Designing a nanobody against a MazF-family toxin

How can a binder cover exposed hydrophobic side chains when charged ones lie right beside them? That is the problem posed by a largely helical site on the MazF-family toxin of Lentilactobacillus kisonensis. Burying nonpolar surface is generally favorable, but burying a charge without a partner is costly.

Target: MMDTNDVLVAFIAYKEKTGGKTRPVLLISKRGRQLSVFRITSKYQSKSPRIQKAYCHIVDWQQANLRKPSWIDVGQTITINSEKIKVVKIGTLSDADVFRLSEFIEKHRLEAK

Starting nanobody: QVQLVESGGGLVQTGDSLRLSCAASGRTSSLNLMGWFRQAPGKERELVAAIRLNSDRAYYADFAKGRFTISRDNAKNMLYLRMSSLKPEDTAVYYCAATAQLNNNDRELWYMYWGQGTQVTVSS

Co-folded model of the target and the binder:
């Protein structure tokens, strides 16, 4: 059901009350119930230049069913256990954004260190 | 490993047409997308057009819509970019590019493959 480049929403329950918050993530790979993801954020402008250089713009964010202009944080990979954290697919990156992301990851790796 | 070799660049006049070619060889069965990027002097490299290899669905940048056509010949492992109504603003080095995303593997990363680039110069 979920594949690489799918945009997911991860639901993180509040500890003390009903409800929780949702965070968009990009699925990189799946191994059984372990999902490797990049975080997606709309908070680009307020970040330091160092942090921003790891943020890849999602040009076709509306096609991906995101609500706001958004960026992919390729600076760290996050692991989610899909049995413990509810995830729901909301969309998929456009092919152009997949290509842009691939270029960005390559460039980011070459510039790291 | 994949090798990409472009050809077909050159000096043309405003309004002319030109077809770029990209020959792909090696382990091409793992590729997901192919396409063209361009880079003019002093500018960032930008995506021009892309094609998804399992469906032939194409994407075009806004500046390319209506003027450029991406296509491929599976039997020959060739990718093409037909450019028409060329303008001086289209002057750039054009790169054939491909990406592989091996979503069946738990640690597969995203590979980019690049050609050497072919110069397109459009004179007024």
């Amino acid at each position: 059901m979920m594949d690489t480049n799918d945009v997911l929403v991860a639901f993180i329950a509040y500890k003390e009350k009903t409800g929780g918050k949702t965070r968009p993530v990009l699925l990189i790979s799946k191994r059984g119930r372990q999902l490797s993801v990049f975080r997606i954020t709309s908070k680009y402008q307020s970040k330091s230049p160092r942090i921003q250089k790891a943020y890849c713009h999602i040009v076709d964010w509306q096609q991906a069913n995101l609500r706001k202009p958004s960026w992919i944080d390729v600076g760290q990979t996050i692991t989610i256990n899909s049995e413990k954290i509810k995830v729901v697919k909301i969309g998929t990156l456009s092919d152009a954004d997949v290509f842009r992301l691939s270029e960005f990851i390559e460039k980011h790796r070459l510039e790291a260190k | 490993q994949v090798q990409l070799v472009e050809s077909g660049g050159g000096l043309v006049q405003t309004g002319d047409s030109l077809r770029l070619s990209c020959a792909a060889s090696g382990r091409t069965s793992s590729l997901n997308l192919m396409g063209w990027f361009r880079q003019a002097p002093g500018k960032e490299r930008e995506l021009v057009a892309a094609i998804r290899l399992n469906s032939d669905r194409a994407y075009y940048a806004d500046f390319a819509k209506g003027r450029f056509t991406i296509s491929r010949d599976n039997a020959k492992n060739m990718l093409y970019l037909r450019m028409s109504s060329l303008k001086p603003e289209d002057t750039a080095v054009y790169y054939c590019a491909a990406t592989a995303q091996l979503n069946n593997n738990d640690r597969e990363l995203w590979y980019m493959y690049w050609g050497q680039g072919t110069q397109v110069t459009v004179s007024s």

Every structure here is computed, and each gain, loss or tie is an estimate rather than a measurement. Numbering is sequential along each chain, not by an antibody scheme. Each step makes substitutions in the nanobody and compares the variant with the parent, the best design so far.

1. Q: Binder Arg52 in CDR2 forms a salt bridge with target Asp95, while Asn105 in CDR3 has no steady contact. What does R52Q/N105Y do? A: It comes out behind in the prediction. Gln52 only grazes Asp95, Tyr105 finds no lasting partner, and hydrogen bonds to target Ser102 and Asn5 disappear elsewhere. Losing the charge pair is a plausible cause, though the substitutions are not separated.

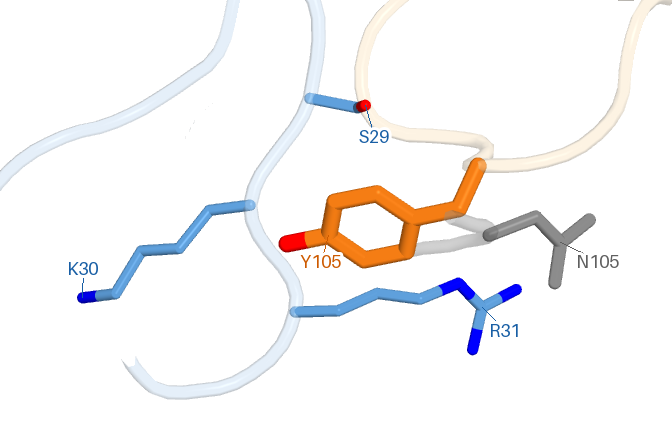
N105Y near target Ser29, Lys30 and Arg31, with the old side chain gray, the new one orange and target residues blue. Dashes in these pictures mark polar contacts in a single prediction; the text counts only contacts that most of the models share.

2. Q: In CDR3, binder Gln101 hydrogen-bonds to target Asn5, and Met112 rests against target Phe99, Ser102, Glu103 and Glu106. How does Q101K/M112D fare? A: It is far less likely to bind, by the model, which cannot place it reliably. Asp112 would put a negative charge against an aromatic ring and two glutamates, a likely penalty whatever Lys101 contributes.

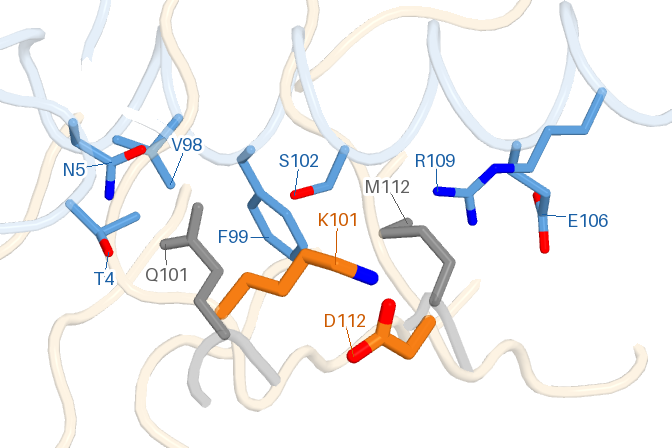
Q101K/M112D overlaid on the parent's pose, near target Asn5, Phe99, Ser102 and Glu106.

3. Q: At the base of CDR3, binder Ala97 touches target Phe99; farther along, Leu109 has no steady contact. What follows from A97L/L109I? A: The predicted effect is strongly negative, and no dependable complex emerges. Leucine may be too large for the space beside Phe99, although a branched Ile109 could also disturb the loop.

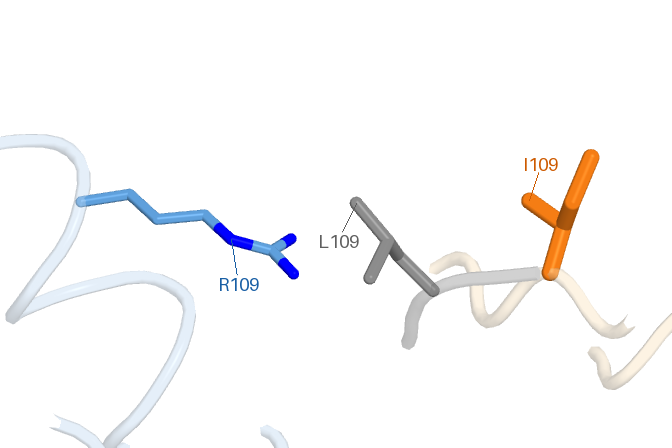
L109I overlaid on the parent's pose, near target Arg109.

4. Q: Binder Gln101 bonds to target Asn5, and Asp106 in CDR3 forms a salt bridge with target Arg31. What about Q101E/D106P? A: The variant is far inferior by the score, with its position on the target uncertain. Proline restricts the backbone and may reshape CDR3, while Glu101 adds a charge that may lack a partner.

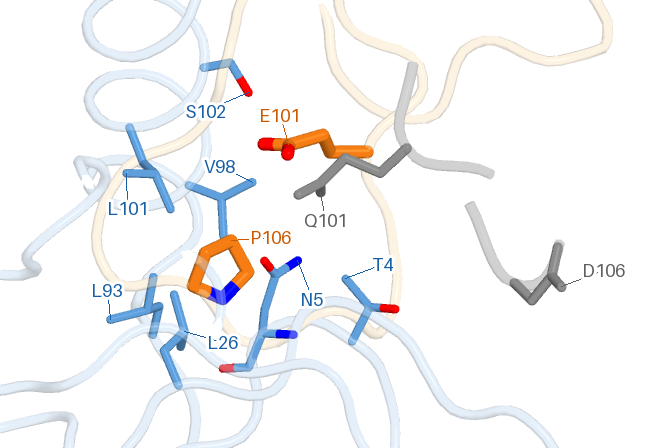
Q101E/D106P overlaid on the parent's pose, near target Thr4, Asn5, Val98 and Leu101.

5. Q: Binder Gly35 in CDR1 just reaches target Phe99, and Tyr59 in CDR2 contacts target Ala96 and hydrogen-bonds to Arg100. Binder Trp110 in CDR3 covers target Leu101, Ser102 and Ile105, with a backbone hydrogen bond to Arg109. How does G35F/Y59L/W110Y compare? A: It is expected to be a much weaker binder and has no trustworthy pose. A ring replacing glycine could crowd Phe99, but this step cannot apportion blame.

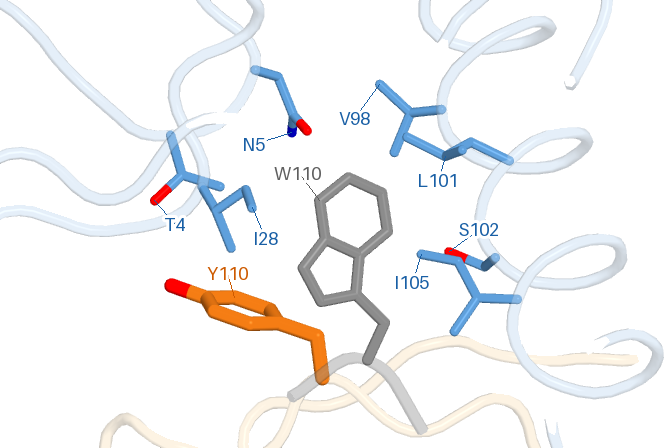
W110Y overlaid on the parent's pose, near target Asn5, Leu101, Ser102 and Ile105.

6. Q: Binder Asp106 pairs with target Arg31, and Trp110 lies over target Leu101, Ser102 and Ile105. What does D106E/W110Y do? A: It comes out ahead in the prediction and becomes the parent. Glu106 trades the salt bridge for hydrogen bonds to target Ser29 and Ser36. Tyr110 keeps the packing and hydrogen-bonds to target Asn5 instead of Arg109. Tyrosine's ring and hydroxyl seem suited to a hydrophobic patch with a polar edge, so step 5 probably suffers from its other substitutions.

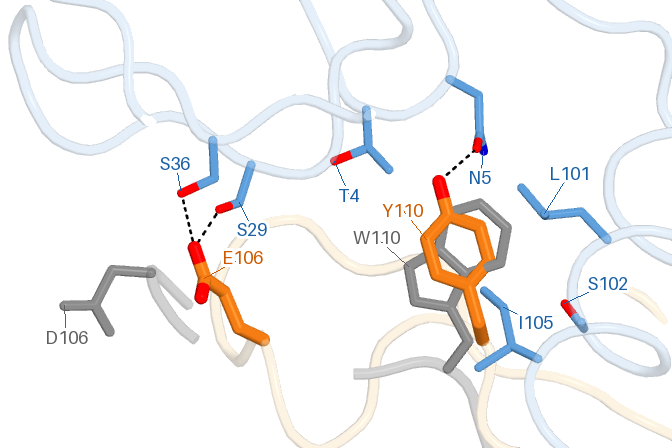
D106E/W110Y with target Asn5, Ser29, Ser36, Leu101, Ser102 and Ile105.

7. Q: Binder Gly35 skims target Phe99, Tyr59 meets target Ala96 and Arg100, and Thr99 in CDR3 touches target Phe99 and hydrogen-bonds to Ser102. What is the effect of G35F/Y59W/T99L? A: The predicted effect is heavily negative, and the model settles on no clear arrangement. All three side chains grow, so crowding is a reasonable guess. G35F is shared with step 5.

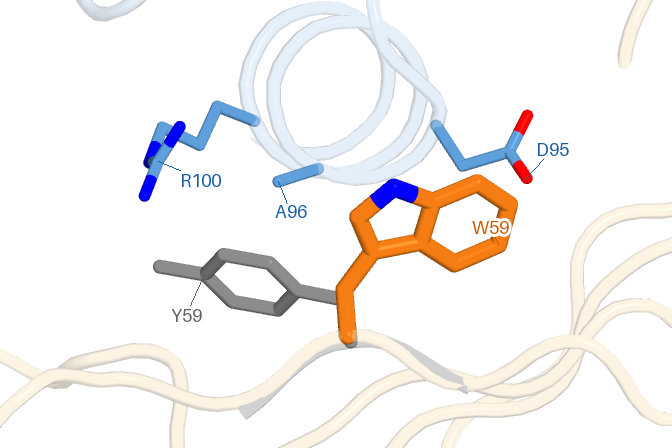
Y59W overlaid on the parent's pose, near target Asp95, Ala96 and Arg100.

8. Q: In CDR3, binder Tyr111 has no steady contact, while Met112 meets target Phe99, Ser102, Glu103 and Glu106. How does Y111E/M112I fare? A: It is superior by the score, and both substitutions carry forward. Ile112 keeps the same neighbors, Glu111 stays off the target, and binder Tyr59 gains packing against target Arg100. The stiffer isoleucine may hold its nonpolar contacts better, but the contacts alone do not explain the gain.

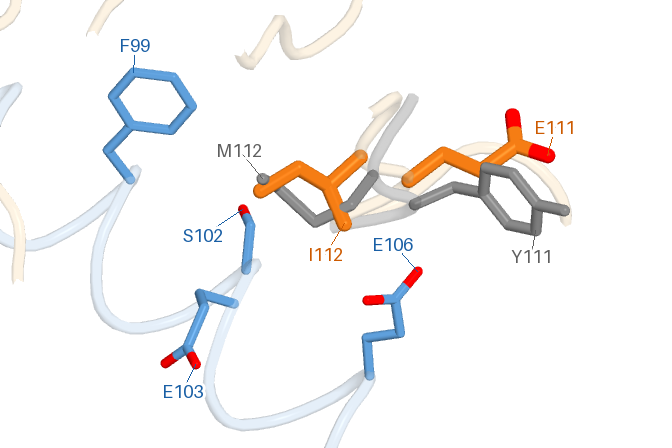
Y111E/M112I with target Phe99, Ser102, Glu103 and Glu106.

9. Q: Binder Leu33 in CDR1 touches target Asp95 and Val98, and Tyr110 links target Asn5 with the patch around Leu101. What does L33E/Y110L bring? A: The variant falls far behind in the prediction, without a reliable pose. Glu33 would face a like charge at Asp95, and Leu110 has neither ring nor hydroxyl. Either could be responsible.

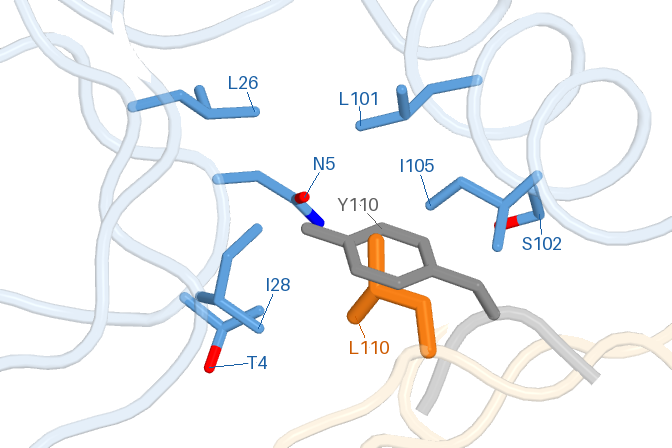
Y110L with target Asn5, Ile28, Leu101, Ser102 and Ile105.

10. Q: Binder Leu33 contacts target Asp95 and Val98, Leu109 now leans on target Ile28, and Ile112 sits against target Phe99 and its helical neighbors. What about L33S/L109K/I112D? A: It is much less likely to bind, by the model, and its placement is unresolved. Three hydrophobic side chains become polar or charged, probably stripping cover from the target's nonpolar surface. Asp112 recurs from step 2.

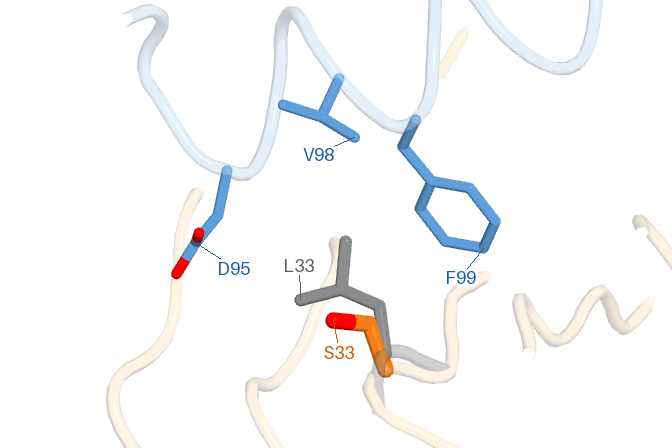
L33S overlaid on the parent's pose, near target Asp95, Val98 and Phe99.

11. Q: Binder Ala50 in CDR2 and Ala97 both touch target Phe99, and Leu109 touches target Ile28. How does A50P/A97G/L109M compare? A: It is expected to be a weaker binder. Pro50 reaches Asp95 as well as Phe99, and Met109 keeps Ile28 and adds a backbone hydrogen bond to target Arg109, but Gly97 nearly loses Phe99. Despite gains elsewhere, binder Phe37, Leu47 and Tyr59 each shed a packing contact. The nanobody may sit less snugly on the helix.

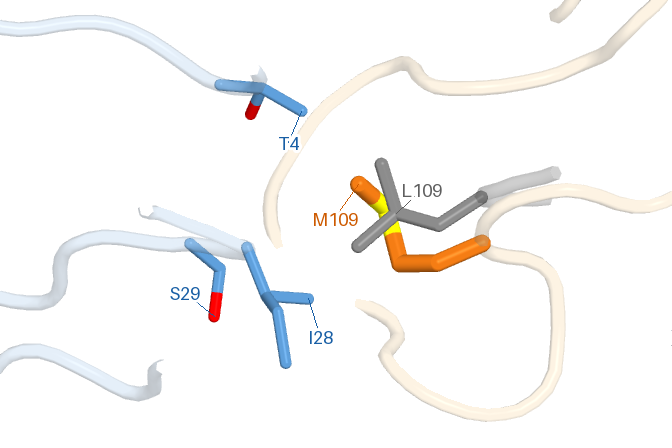
L109M with target Thr4, Ile28 and Ser29.

12. Q: Binder Leu33 meets target Asp95 and Val98, neighboring Met34 hardly reaches target Phe99, and Tyr59 contacts target Ala96 and hydrogen-bonds to Arg100. What does L33M/M34I/Y59F do? A: The predicted effect is positive, making this the new parent. Met33 adds contact with Phe99, while Ile34 remains peripheral. Phe59 gives up Arg100 and lies against Asp95, Ala96 and Phe99, and binder Arg45 and Arg52 gain packing on target Glu103 and Asp95, respectively. Fuller burial of Phe99 may outweigh the lost hydrogen bond.

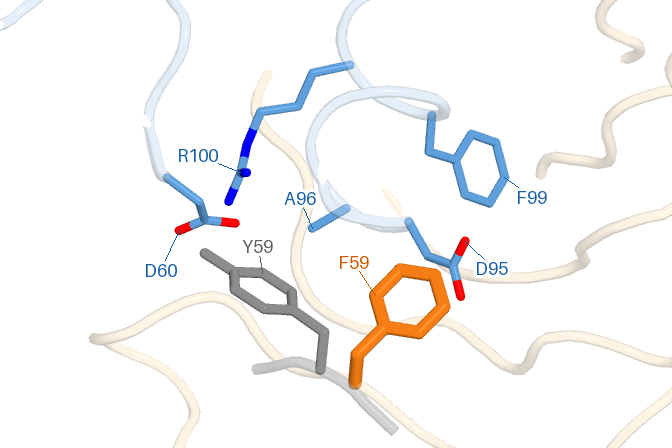
Y59F with target Asp95, Ala96, Phe99 and Arg100.

13. Q: Binder Phe59 lies against target Asp95, Ala96 and Phe99, Thr99 touches that same Phe99, and binder Glu106 hydrogen-bonds to target Ser29 and Ser36. What follows from F59Y/T99V/E106R? A: It is inferior by the score. Tyr59 recovers its bond to target Arg100 but leaves Phe99, Val99 contacts target Phe99 and Ser102, and Arg106 has no steady partner. This fits a preference for phenylalanine at 59, though arginine near the target's Lys30 and Arg31 could also hurt.

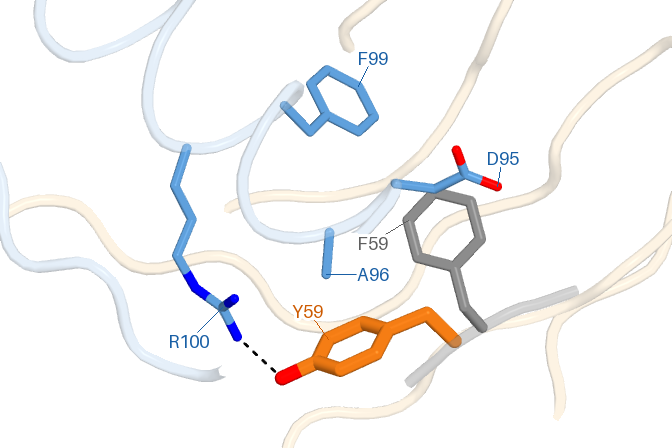
F59Y with target Asp95, Ala96, Phe99 and Arg100.

14. Q: Binder Ile34 and Gly35 only brush target Phe99, and Leu102 in CDR3 brushes target Asn5. How does I34W/G35L/L102P fare? A: It comes out far behind in the prediction, with no convincing docking. Position 34 usually points into the nanobody's core, where tryptophan may not fit. Leu35 adds more bulk, and proline may distort CDR3.

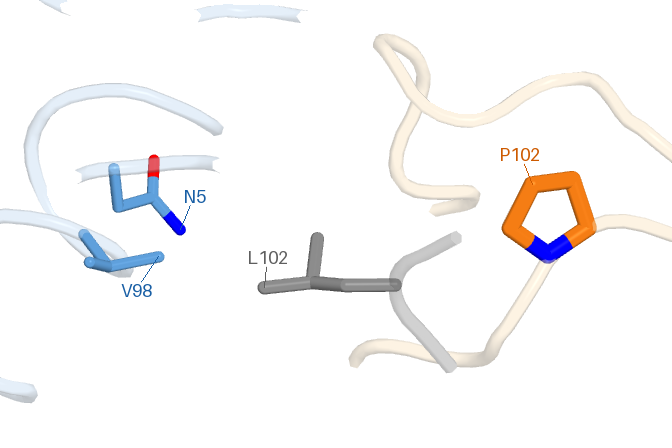
L102P overlaid on the parent's pose, near target Asn5 and Val98.

15. Q: Binder Gly35 and Ala97 lie by target Phe99, and Leu102 lightly touches target Asn5. What about G35M/A97F/L102T? A: A much weaker binder is expected, and its pose is uncertain. Every variant enlarging 35 or 97 has fared this way, suggesting that these small residues leave room for Phe99, although neither is changed alone.

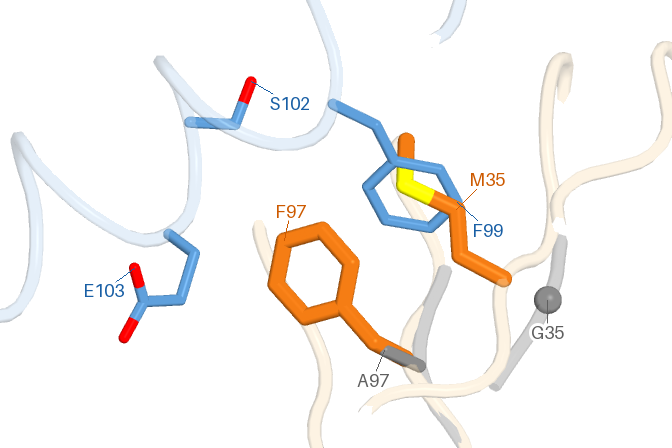
G35M/A97F overlaid on the parent's pose, near target Phe99, Ser102 and Glu103.

16. Q: Binder Tyr110 covers target Leu101, Ser102 and Ile105 and bonds to Asn5, while Ile112 contacts target Phe99, Ser102, Glu103 and Glu106. What does Y110G/I112D do? A: Binding is far less likely, by the model, which finds no firm placement. Glycine removes the ring, and aspartate again confronts an acidic stretch of helix. Both probably weaken CDR3's modelled grip.

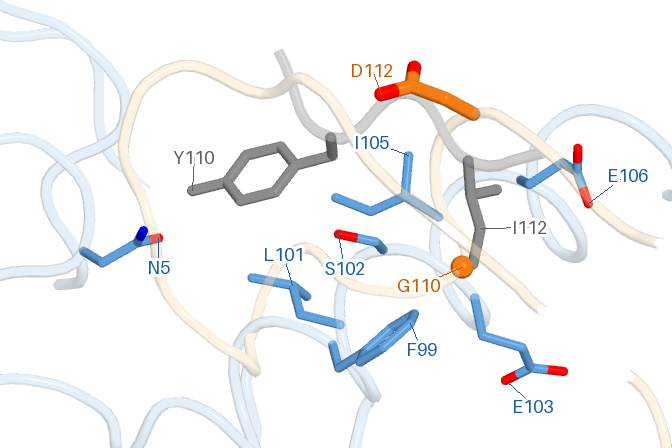
Y110G/I112D overlaid on the parent's pose, near target Phe99, Leu101, Glu103, Ile105 and Glu106.

17. Q: In CDR3, binder Asn104 hydrogen-bonds to target Thr4, and binder Glu106 to target Ser29 and Ser36. How does N104A/E106I compare? A: It is roughly level in the prediction, and the parent stays. Ala104 has no steady contact, and Ile106 only grazes Ser29. These peripheral hydrogen bonds may be worth little more than the bonds to water they replace, which cautions against crediting them for step 6.

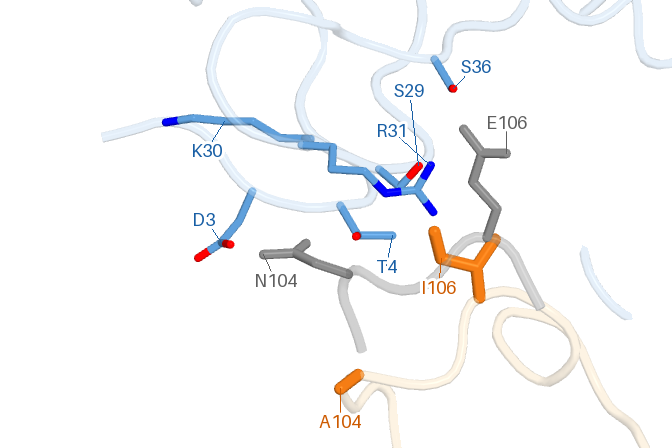
N104A/E106I with target Thr4, Ser29, Arg31 and Ser36.

The best design overall comes from step 12 and carries L33M/M34I/Y59F/D106E/W110Y/Y111E/M112I. It is far superior to the start by the score, and its interface is predicted with confidence.

Final nanobody: QVQLVESGGGLVQTGDSLRLSCAASGRTSSLNMIGWFRQAPGKERELVAAIRLNSDRAFYADFAKGRFTISRDNAKNMLYLRMSSLKPEDTAVYYCAATAQLNNNERELYEIYWGQGTQVTVSS

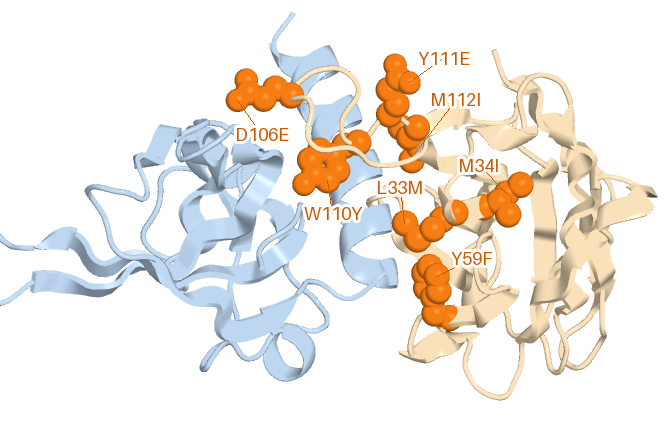
The final complex, with the target pale blue, the binder pale orange and side chains that differ from the start as orange spheres.

What does this target want? The predictions favor a close nonpolar enclosure for target Phe99, formed by binder Met33, Phe59, Ile112 and framework Phe37 and Leu47, with small residues at 35, 50 and 97 and threonine at 99. They also favor an aromatic ring at binder 110 over target Leu101 and Ile105, with tyrosine able to reach Asn5.

Around that center, the favored design matches charges: binder Arg52 with target Asp95, Arg45 with target Glu103, and Glu44 with target Lys107. Framework Trp114 adds a hydrogen bond to target Glu106, whereas the hydrogen bonds from binder 104 and 106 appear dispensable.

The predictions argue against bulk at binder 35 or 97, aspartate at 112, small polar or acidic residues at 33, losing the ring at 110, and proline at 102 or 106. Because substitutions always come in groups, these preferences are inferences, best supported where they recur, as at 35, 97 and 112.